# A nanobody interface with a Colwellia DUF5335 protein

The starting design was a 112-residue nanobody (VHH) set against a DUF5335 family protein from an unclassified Colwellia, possibly one domain of it. All structures and effects reported here came from computational prediction rather than measurement.

Target sequence: MTKYEIEPFNWQYLLNQLSIELENKTIHVEIIGESIGDLFKARDMTLIELIYDNKKDTVKIVCDHLVHLIKSPLTISFQQDQGVMNAIEILDDNVKKNVVKFKDPFLVPRP

Starting nanobody: EVQLVESGGGLVQAGGSLRLSCVASGITISDKKMAWYRQPPGNERDWVATIYKDITVAADSVKGRFTVSRDNAKNTLYLQMNSLEPEDTATYYCWDQGLQIWGQGTLVTVSS

In silico complex, binder last:
């Protein structure tokens, strides 16, 4: 399991590209505190949109029954295993991990 | 006009320390999300560390050695670099994430 951080300069471009690949995929959303564990879970959501907006400094996760906004994220990273991406982790401004897990992992192409 | 001006770079022996400064003009940087980046010779620009309010995060390659801080009264962002290695040789840039603006950079050379 390897975590790769996305440079903040590239967040908008990379998340918007990823959103196209993930449209209509089944995902789980979790929010995890450093010392408390799971604070929130939403399972089996259909992803509609996953974007970062530079002007608002906000990650927007839109699902069929959930809209989740993460303001002022500190880091955004991929979690992957042997080249297959299985999650996106977003550290928010309260140092909580917002994890978007993919039910069906997909291969991350090399540039 | 908004400007970010880095300073404090220079030549240092491996194992040494430097403190970089980024002075902002035309904006107040208190509570802004700011970052340091570096560009090693012949390579792409790499993220080093981010500060937002009182929270800091750093790339794994510099964690424990580099500390980002801010002096709101002087409108200045700092990068304290300790235990420098030759691989830290780069031009260091500060960056305001909200405005998407860069400083002009300050060169750090770490000799073995």

Residues are numbered sequentially along each chain, not by an antibody scheme. They belong to the binder unless marked as the target's.

Framework Tyr37, Trp47 and Trp102, with CDR3 Trp95, lay against the target's N-terminal stretch of Glu5, Glu7, Pro8 and Phe9. In CDR2, Tyr52, Ile55 and Val57 surrounded target Leu74. Between these patches, CDR1 Lys33 formed a salt bridge with target Asp57, and CDR3 Gln97 hydrogen-bonded to target Tyr52. Each round edited the current lead and was compared with it.

## The CDR loops and their target contacts

Round 1 tested Thr56→Pro/Gln100→Glu. Thr56 in CDR2 had no lasting target contact, and Gln100 in CDR3 only grazed target Phe9 and Asn54. The variant was predicted to bind more weakly. It could not be placed reliably, so a stiffened loop and a charge beside a phenyl ring both remained possible causes.

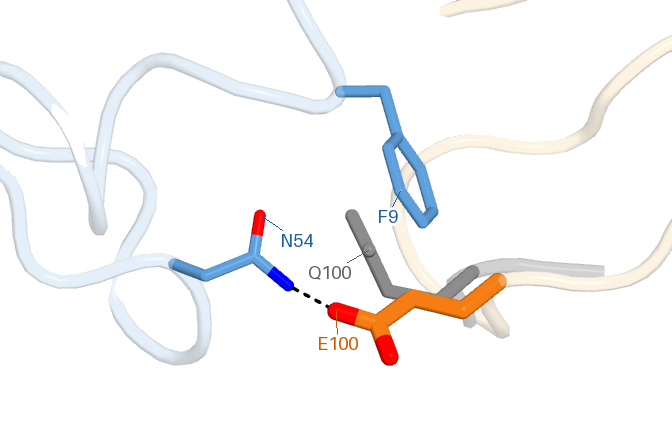
Gln100→Glu near target Phe9 and Asn54, with the old side chain gray, the new one orange and target residues blue. Only one of the repeated predictions is pictured each time, with dashes for its possible hydrogen bonds; only those that persist from model to model count as bonds in the text.

Round 2 combined Lys33→Arg/Ile55→Glu/Gln100→Lys. Besides its salt bridge, Lys33 hydrogen-bonded to the backbone of target Pro73; Ile55 rested on target Leu74 and Val95, and Gln100 was peripheral. The calculation strongly disfavored the set and gave no dependable pose. Charge against hydrophobic side chains may have been costly, but no edit was isolated.

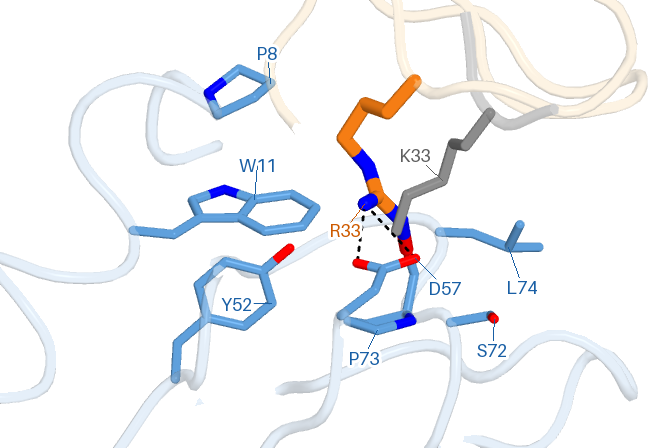
Lys33→Arg near target Asp57 and Pro73.

Round 3 introduced Lys33→Arg/Tyr52→Phe/Lys53→Asn. Lys33 held its salt bridge, and Lys53 made no regular contact. Tyr52 hydrogen-bonded to target Ser72 and lay against target Leu74 and Asp93. This variant came out far behind in the prediction, with its placement uncertain. Arginine's bulkier tip or the missing tyrosine hydroxyl could have disturbed the polar contacts.

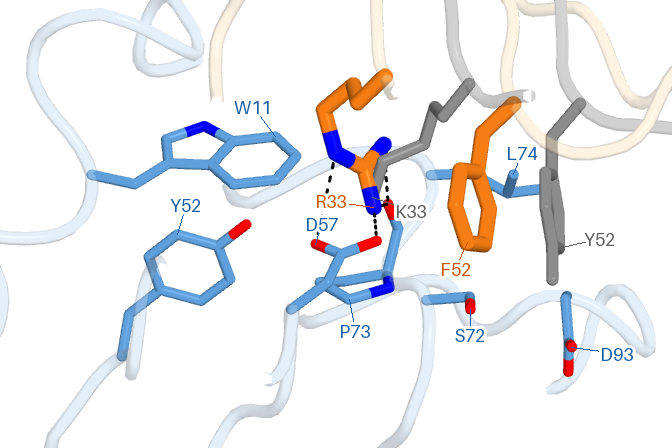
Lys33→Arg and Tyr52→Phe near target Asp57, Ser72 and Leu74.

Round 4 applied Tyr52→His/Ile55→Arg/Trp95→Phe to two residues on target Leu74 and to the tryptophan covering target Pro8 and Phe9. The edits were predicted to diminish binding sharply. No credible pose emerged, perhaps because both patches lost nonpolar packing at once.

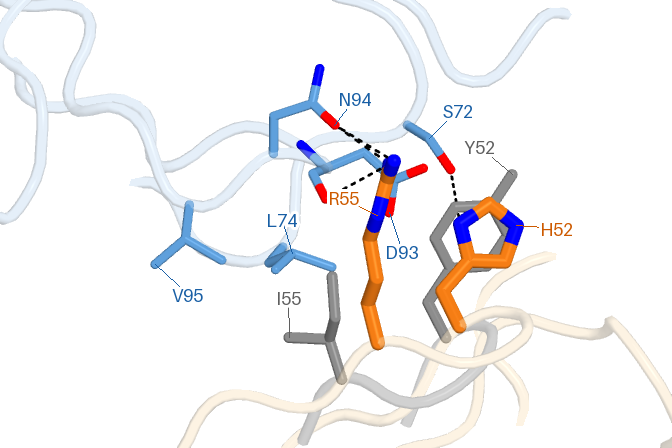
Tyr52→His and Ile55→Arg near target Ser72, Leu74 and Val95.

Round 5 tested Thr50→Leu/Ile55→Leu/Gln100→Phe. Thr50 in CDR2 just reached target Pro8, Ile55 touched target Leu74 and Val95, and Gln100 skimmed target Phe9 and Asn54. The variant was predicted to bind more tightly and became the current lead.

Leu50 now spanned target Pro8 and Leu74, Leu55 met target Leu74 and Asp93, and Phe100 settled against target Phe9 and Asn54. Hydrogen bonds appeared from Tyr37 to target Glu7 and from Gln97 to the target Asn54 backbone, while Asp46 no longer sat near the like-charged target Glu7. Filling loose spots with nonpolar side chains plausibly helped, though the credit could not be divided.

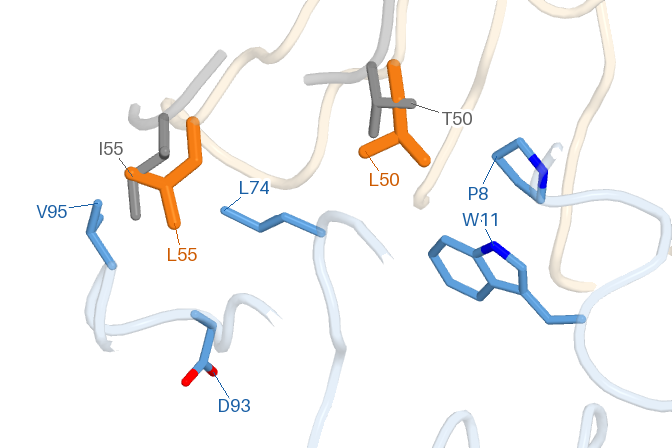
Ile55→Leu and Thr50→Leu near target Pro8, Leu74 and Asp93.

Round 6 made the single edit Leu50→Met, at the residue spanning target Pro8 and Leu74. It came out behind in the prediction. Methionine kept both partners, so the contacts did not explain the loss; its flexible, unbranched chain may have fitted less snugly.

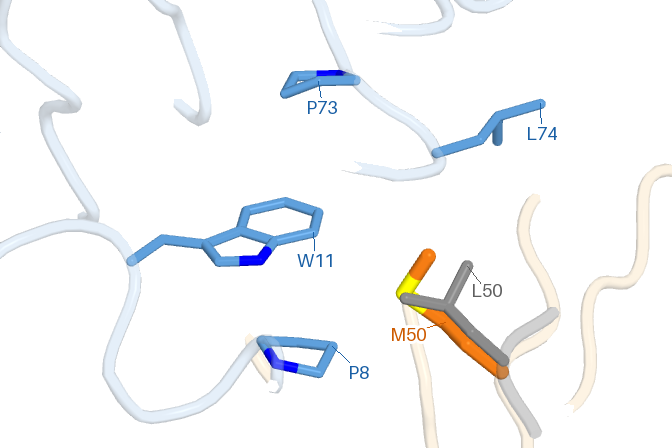
Leu50→Met near target Pro8 and Leu74.

Round 7 paired Ala59→Glu/Gln97→Arg. Ala59 in CDR2 brushed target Glu5, and Gln97 hydrogen-bonded to the target Asn54 backbone. Binding was predicted to be much weaker, and the pose was unresolved. Repulsion between glutamates or crowding by the long arginine might account for this.

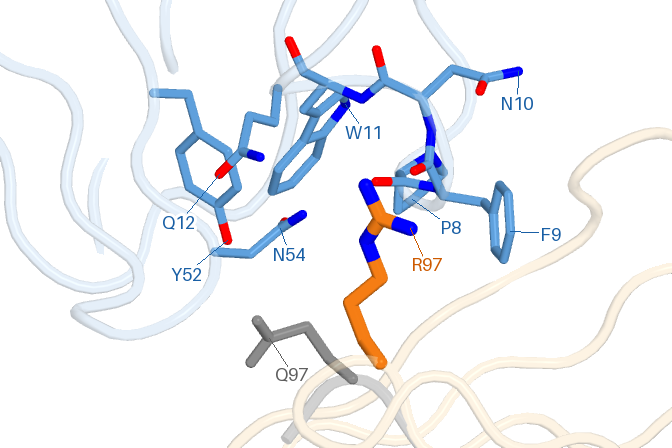
Gln97→Arg near target Tyr52 and Asn54, with the variant overlaid on the earlier pose.

Round 8 tried Leu55→Met/Phe100→Trp. Leu55 lay on target Leu74 and Asp93, and Phe100 on target Phe9 and Asn54. The calculation disfavored the pair. Both replacements kept those partners and Tyr52 gained packing on target Leu74, leaving no evident cause among the contacts.

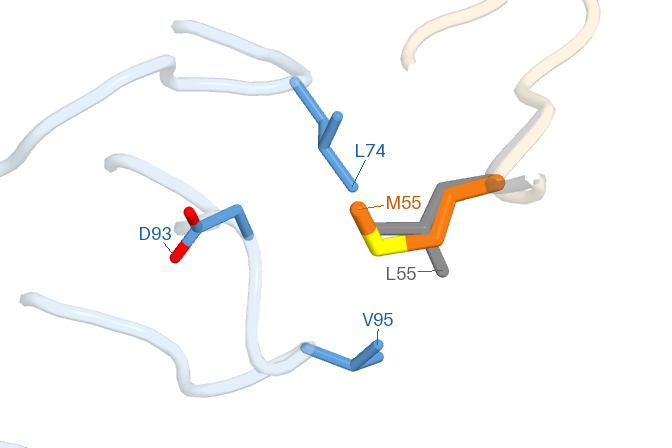
Leu55→Met near target Leu74, Asp93 and Val95.

## Lys33 and the residues along CDR2

Round 9 tested Lys33→Thr alone. The lysine lay against target Ser72 and Asp57, forming its salt bridge and its bond to the target Pro73 backbone. The edit was predicted to diminish binding greatly and left no trustworthy pose. Short, neutral threonine presumably could supply neither interaction. Both arginine-containing variants had also fared poorly, suggesting that shape mattered along with charge, although they carried other edits.

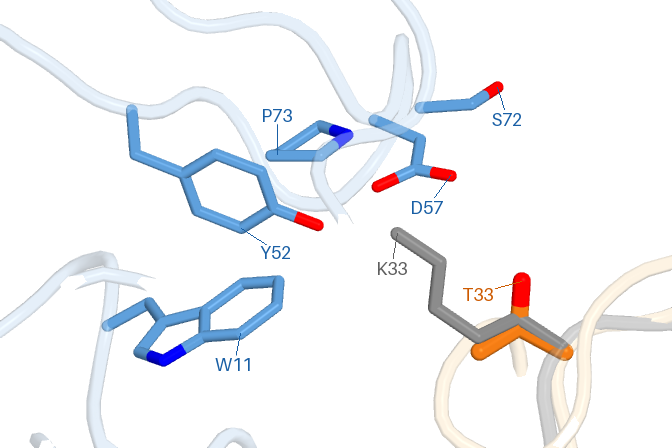
Lys33→Thr near target Asp57, Ser72 and Pro73, with the variant overlaid on the earlier pose.

Round 10 returned to the residue between target Pro8 and Leu74 with Leu50→Phe. The variant was predicted to bind more weakly. The ring retained both partners and Tyr52 gained packing on target Leu74, but Gln97 and Phe100 lost their contacts with target Asn54. The extra bulk may have nudged CDR3 away; with methionine also behind, the site seemed to suit leucine's shape.

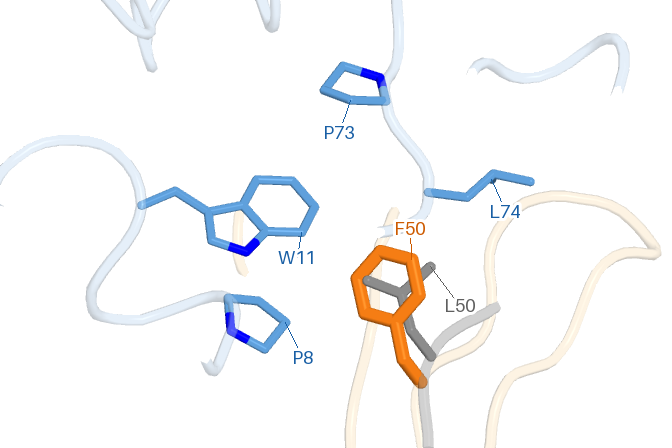
Leu50→Phe near target Pro8, Trp11 and Leu74.

Round 11 made Ala59→Val, where alanine had only marginal contact with target Glu5. The calculation favored it, and it became the current lead. Val59 had no persistent target contact, although Tyr52 gained packing on target Leu74. That gain had also accompanied disfavored variants, so any benefit was probably indirect and remained unexplained.

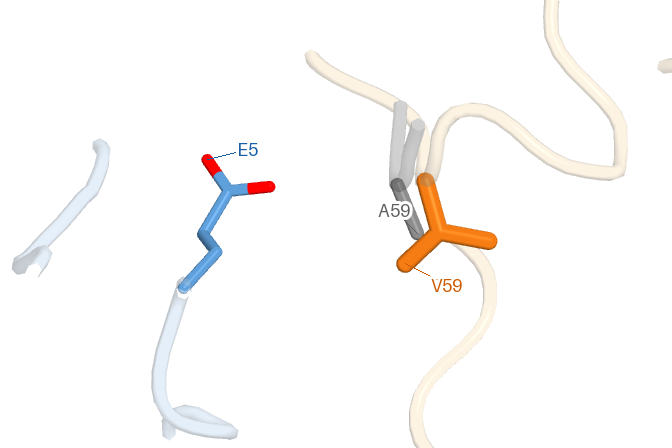
Ala59→Val near target Glu5.

## CDR3 and CDR2 around target Phe9 and Leu74

Round 12 combined Leu50→Phe/Trp95→Tyr/Phe100→Tyr. Leu50 touched target Pro8, Trp95 covered target Pro8 and Phe9, and Phe100 met target Phe9 and Asn54. The variant fell far behind in the prediction and lacked a reliable pose. Phe50 had already been disfavored alone, and the tyrosines may have further unsettled the aromatic cluster.

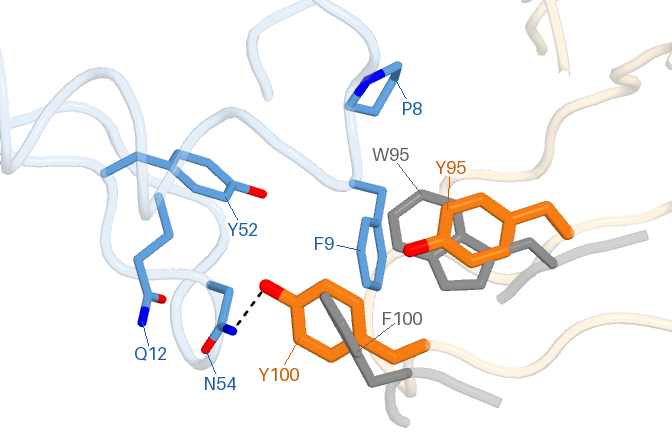
Phe100→Tyr and Trp95→Tyr near target Pro8, Phe9 and Asn54.

Round 13 tested Leu55→Ile/Gln97→His/Phe100→Glu. Leu55 contacted target Leu74 and Asp93, and Phe100 target Phe9 and Asn54. Gln97 lay against target Asp57 and hydrogen-bonded to target Tyr52 and the target Asn54 backbone. The set was predicted to bind far more weakly.

Ile55 traded target Asp93 for Val95, while His97 stayed on target Asp57 and bonded to target Tyr52 and Asn54. Glu100 bonded to target Asn54 but gave up target Phe9. That lost ring packing was a plausible, though not isolated, cause.

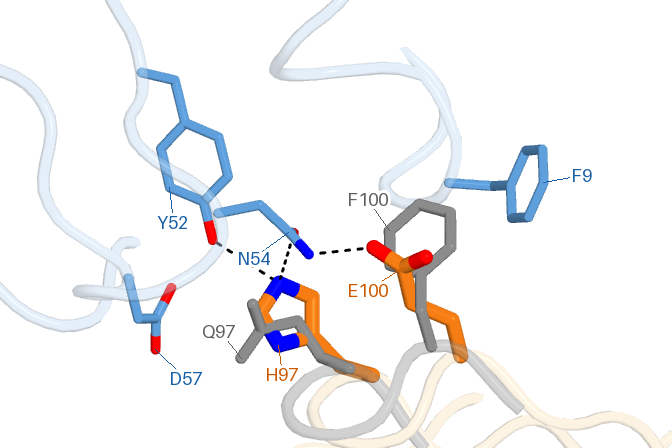
Gln97→His and Phe100→Glu near target Phe9, Tyr52, Asn54 and Asp57.

Round 14 introduced Tyr52→Ser/Leu55→Asn/Phe100→Trp. Tyr52 bonded to target Ser72 and, like Leu55, lay on target Leu74 and Asp93; Phe100 adjoined target Phe9 and Asn54. Predicted binding was essentially unchanged, and the current lead was kept.

Ser52 and Asn55 both hydrogen-bonded to target Asp93, with Asn55 also reaching its backbone and still touching target Leu74. Trp100 kept the phenylalanine's partners, Leu50 gained target Trp11, and Asp54 came near the like-charged target Asp93. The new bonds may have offset that repulsion and the lost tyrosine contacts.

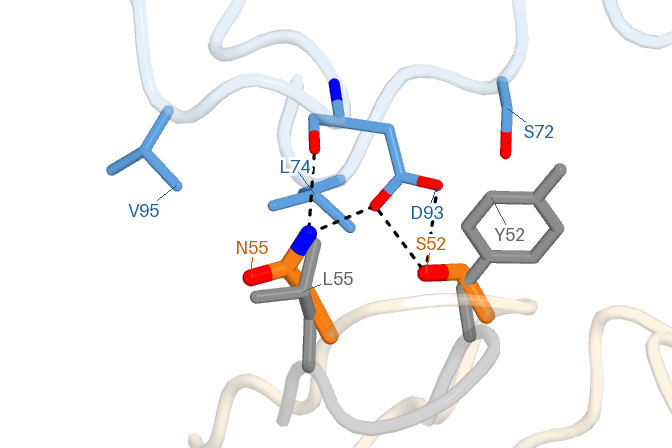
Leu55→Asn and Tyr52→Ser near target Ser72, Leu74 and Asp93.

Round 15 applied Phe100→Pro to the ring resting on target Phe9 and Asn54. The calculation disfavored it. Proline made no sustained contact, and a new hydrogen bond from Gln97 to target Asn54 apparently did not compensate. This single edit supported a role for the ring, although proline could also have altered the loop.

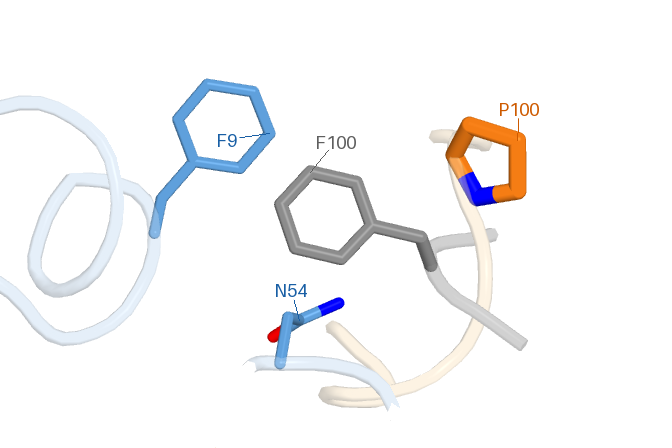
Phe100→Pro near target Phe9 and Asn54.

Round 16 paired Tyr52→Asp/Phe100→Leu, replacing the rings on target Ser72, Leu74 and Asp93 and on target Phe9 and Asn54, respectively. The variant came out far behind in the prediction, with no settled pose. Unlike serine, aspartate might repel target Asp93, and leucine may have covered target Phe9 poorly.

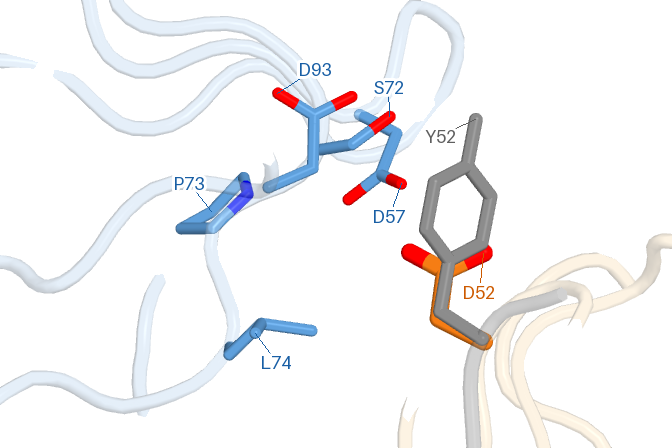
Tyr52→Asp near target Ser72, Leu74 and Asp93.

Round 17 tried Leu50→Phe/Phe100→Trp, enlarging the residues on target Pro8 and on target Phe9 and Asn54. Much weaker binding was predicted, and the binder could not be positioned with confidence. Trp100 had been tolerated in round 14, so crowding from the two larger side chains together was one possibility.

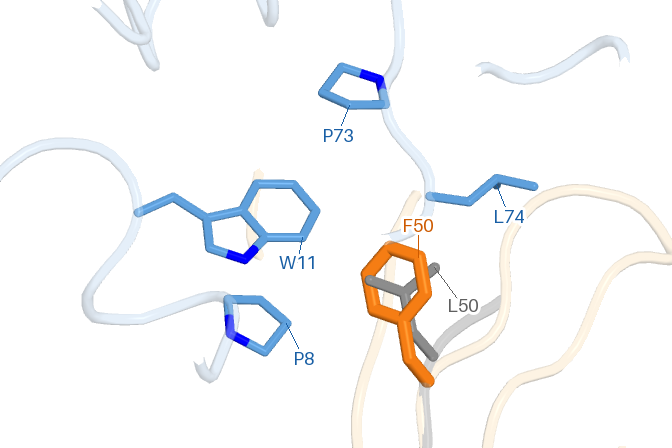
Leu50→Phe near target Pro8, Trp11 and Leu74.

Round 18 tested Lys32→Arg/Gln97→His. Lys32 in CDR1 had no stable target contact, while Gln97 engaged target Tyr52, Asp57 and the target Asn54 backbone. The pair was predicted to boost binding and became the current lead.

Arg32 likewise made no stable contact. His97 kept the hydrogen bond to target Tyr52 and the packing on target Asp57 but not the backbone bond, and Lys33 lost its packing on target Ser72. The contacts did not explain the gain, nor could either edit be credited alone. The result did suggest that round 13 had suffered from its other edits.

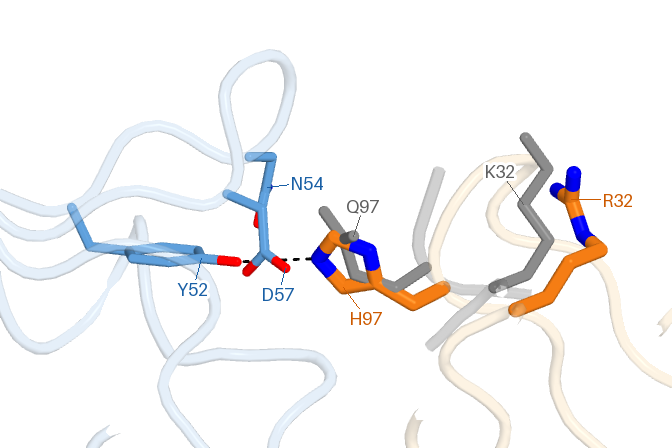
Gln97→His and Lys32→Arg, with target Tyr52, Asn54 and Asp57.

Round 19 combined Leu55→Ile/Val59→Ala/Phe100→Leu. Leu55 lay on target Leu74, Asp93 and Val95, Val59 grazed target Glu5, and Phe100 met target Phe9 and Asn54. The calculation strongly disfavored the variant and found no convincing pose. Undoing the favored valine while removing the ring beside target Phe9 may have compounded the losses.

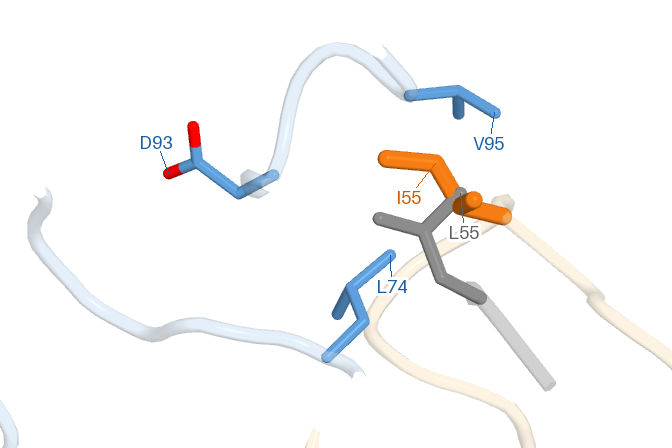
Leu55→Ile near target Leu74, Asp93 and Val95.

## The interface as a whole

The best design was the lead from round 18, carrying Lys32→Arg/Thr50→Leu/Ile55→Leu/Ala59→Val/Gln97→His/Gln100→Phe. It was predicted to bind far more tightly than the start, with moderate confidence in the modelled interface.

Final nanobody: EVQLVESGGGLVQAGGSLRLSCVASGITISDRKMAWYRQPPGNERDWVALIYKDLTVAVDSVKGRFTVSRDNAKNTLYLQMNSLEPEDTATYYCWDHGLFIWGQGTLVTVSS

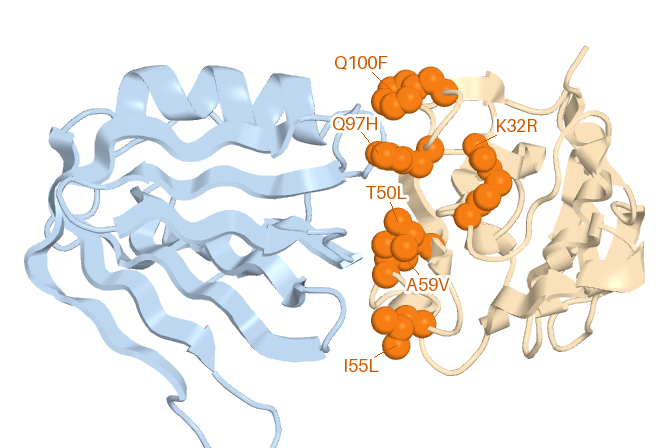
The final complex, with the target pale blue, the binder pale orange and side chains that differ from the start as orange spheres.

On this target, the predictions favored two well-packed patches with a lysine between them. Aromatic Tyr37, Trp47, Trp95, Phe100 and Trp102 covered target Glu5 through Phe9, though the framework residues were never varied. Tyr52, Leu55 and Val57 enclosed target Leu74, and small hydrogen-bonding residues at 52 and 55 offered a comparable alternative facing target Asp93. Leucine at 50 linked the patches better than methionine or phenylalanine. Lys33, reaching target Asp57 and the target Pro73 backbone, had the strongest single-edit support. Position 97 suited histidine or glutamine bonded to target Tyr52, and valine was preferred to alanine at 59.

The predictions argued against shortening Lys33, enlarging Leu50 or removing the ring at 100. On evidence from combined edits only, they also discouraged replacing Trp95, using arginine at 33 or 97, and placing charges at 52, 55, 59 or 100.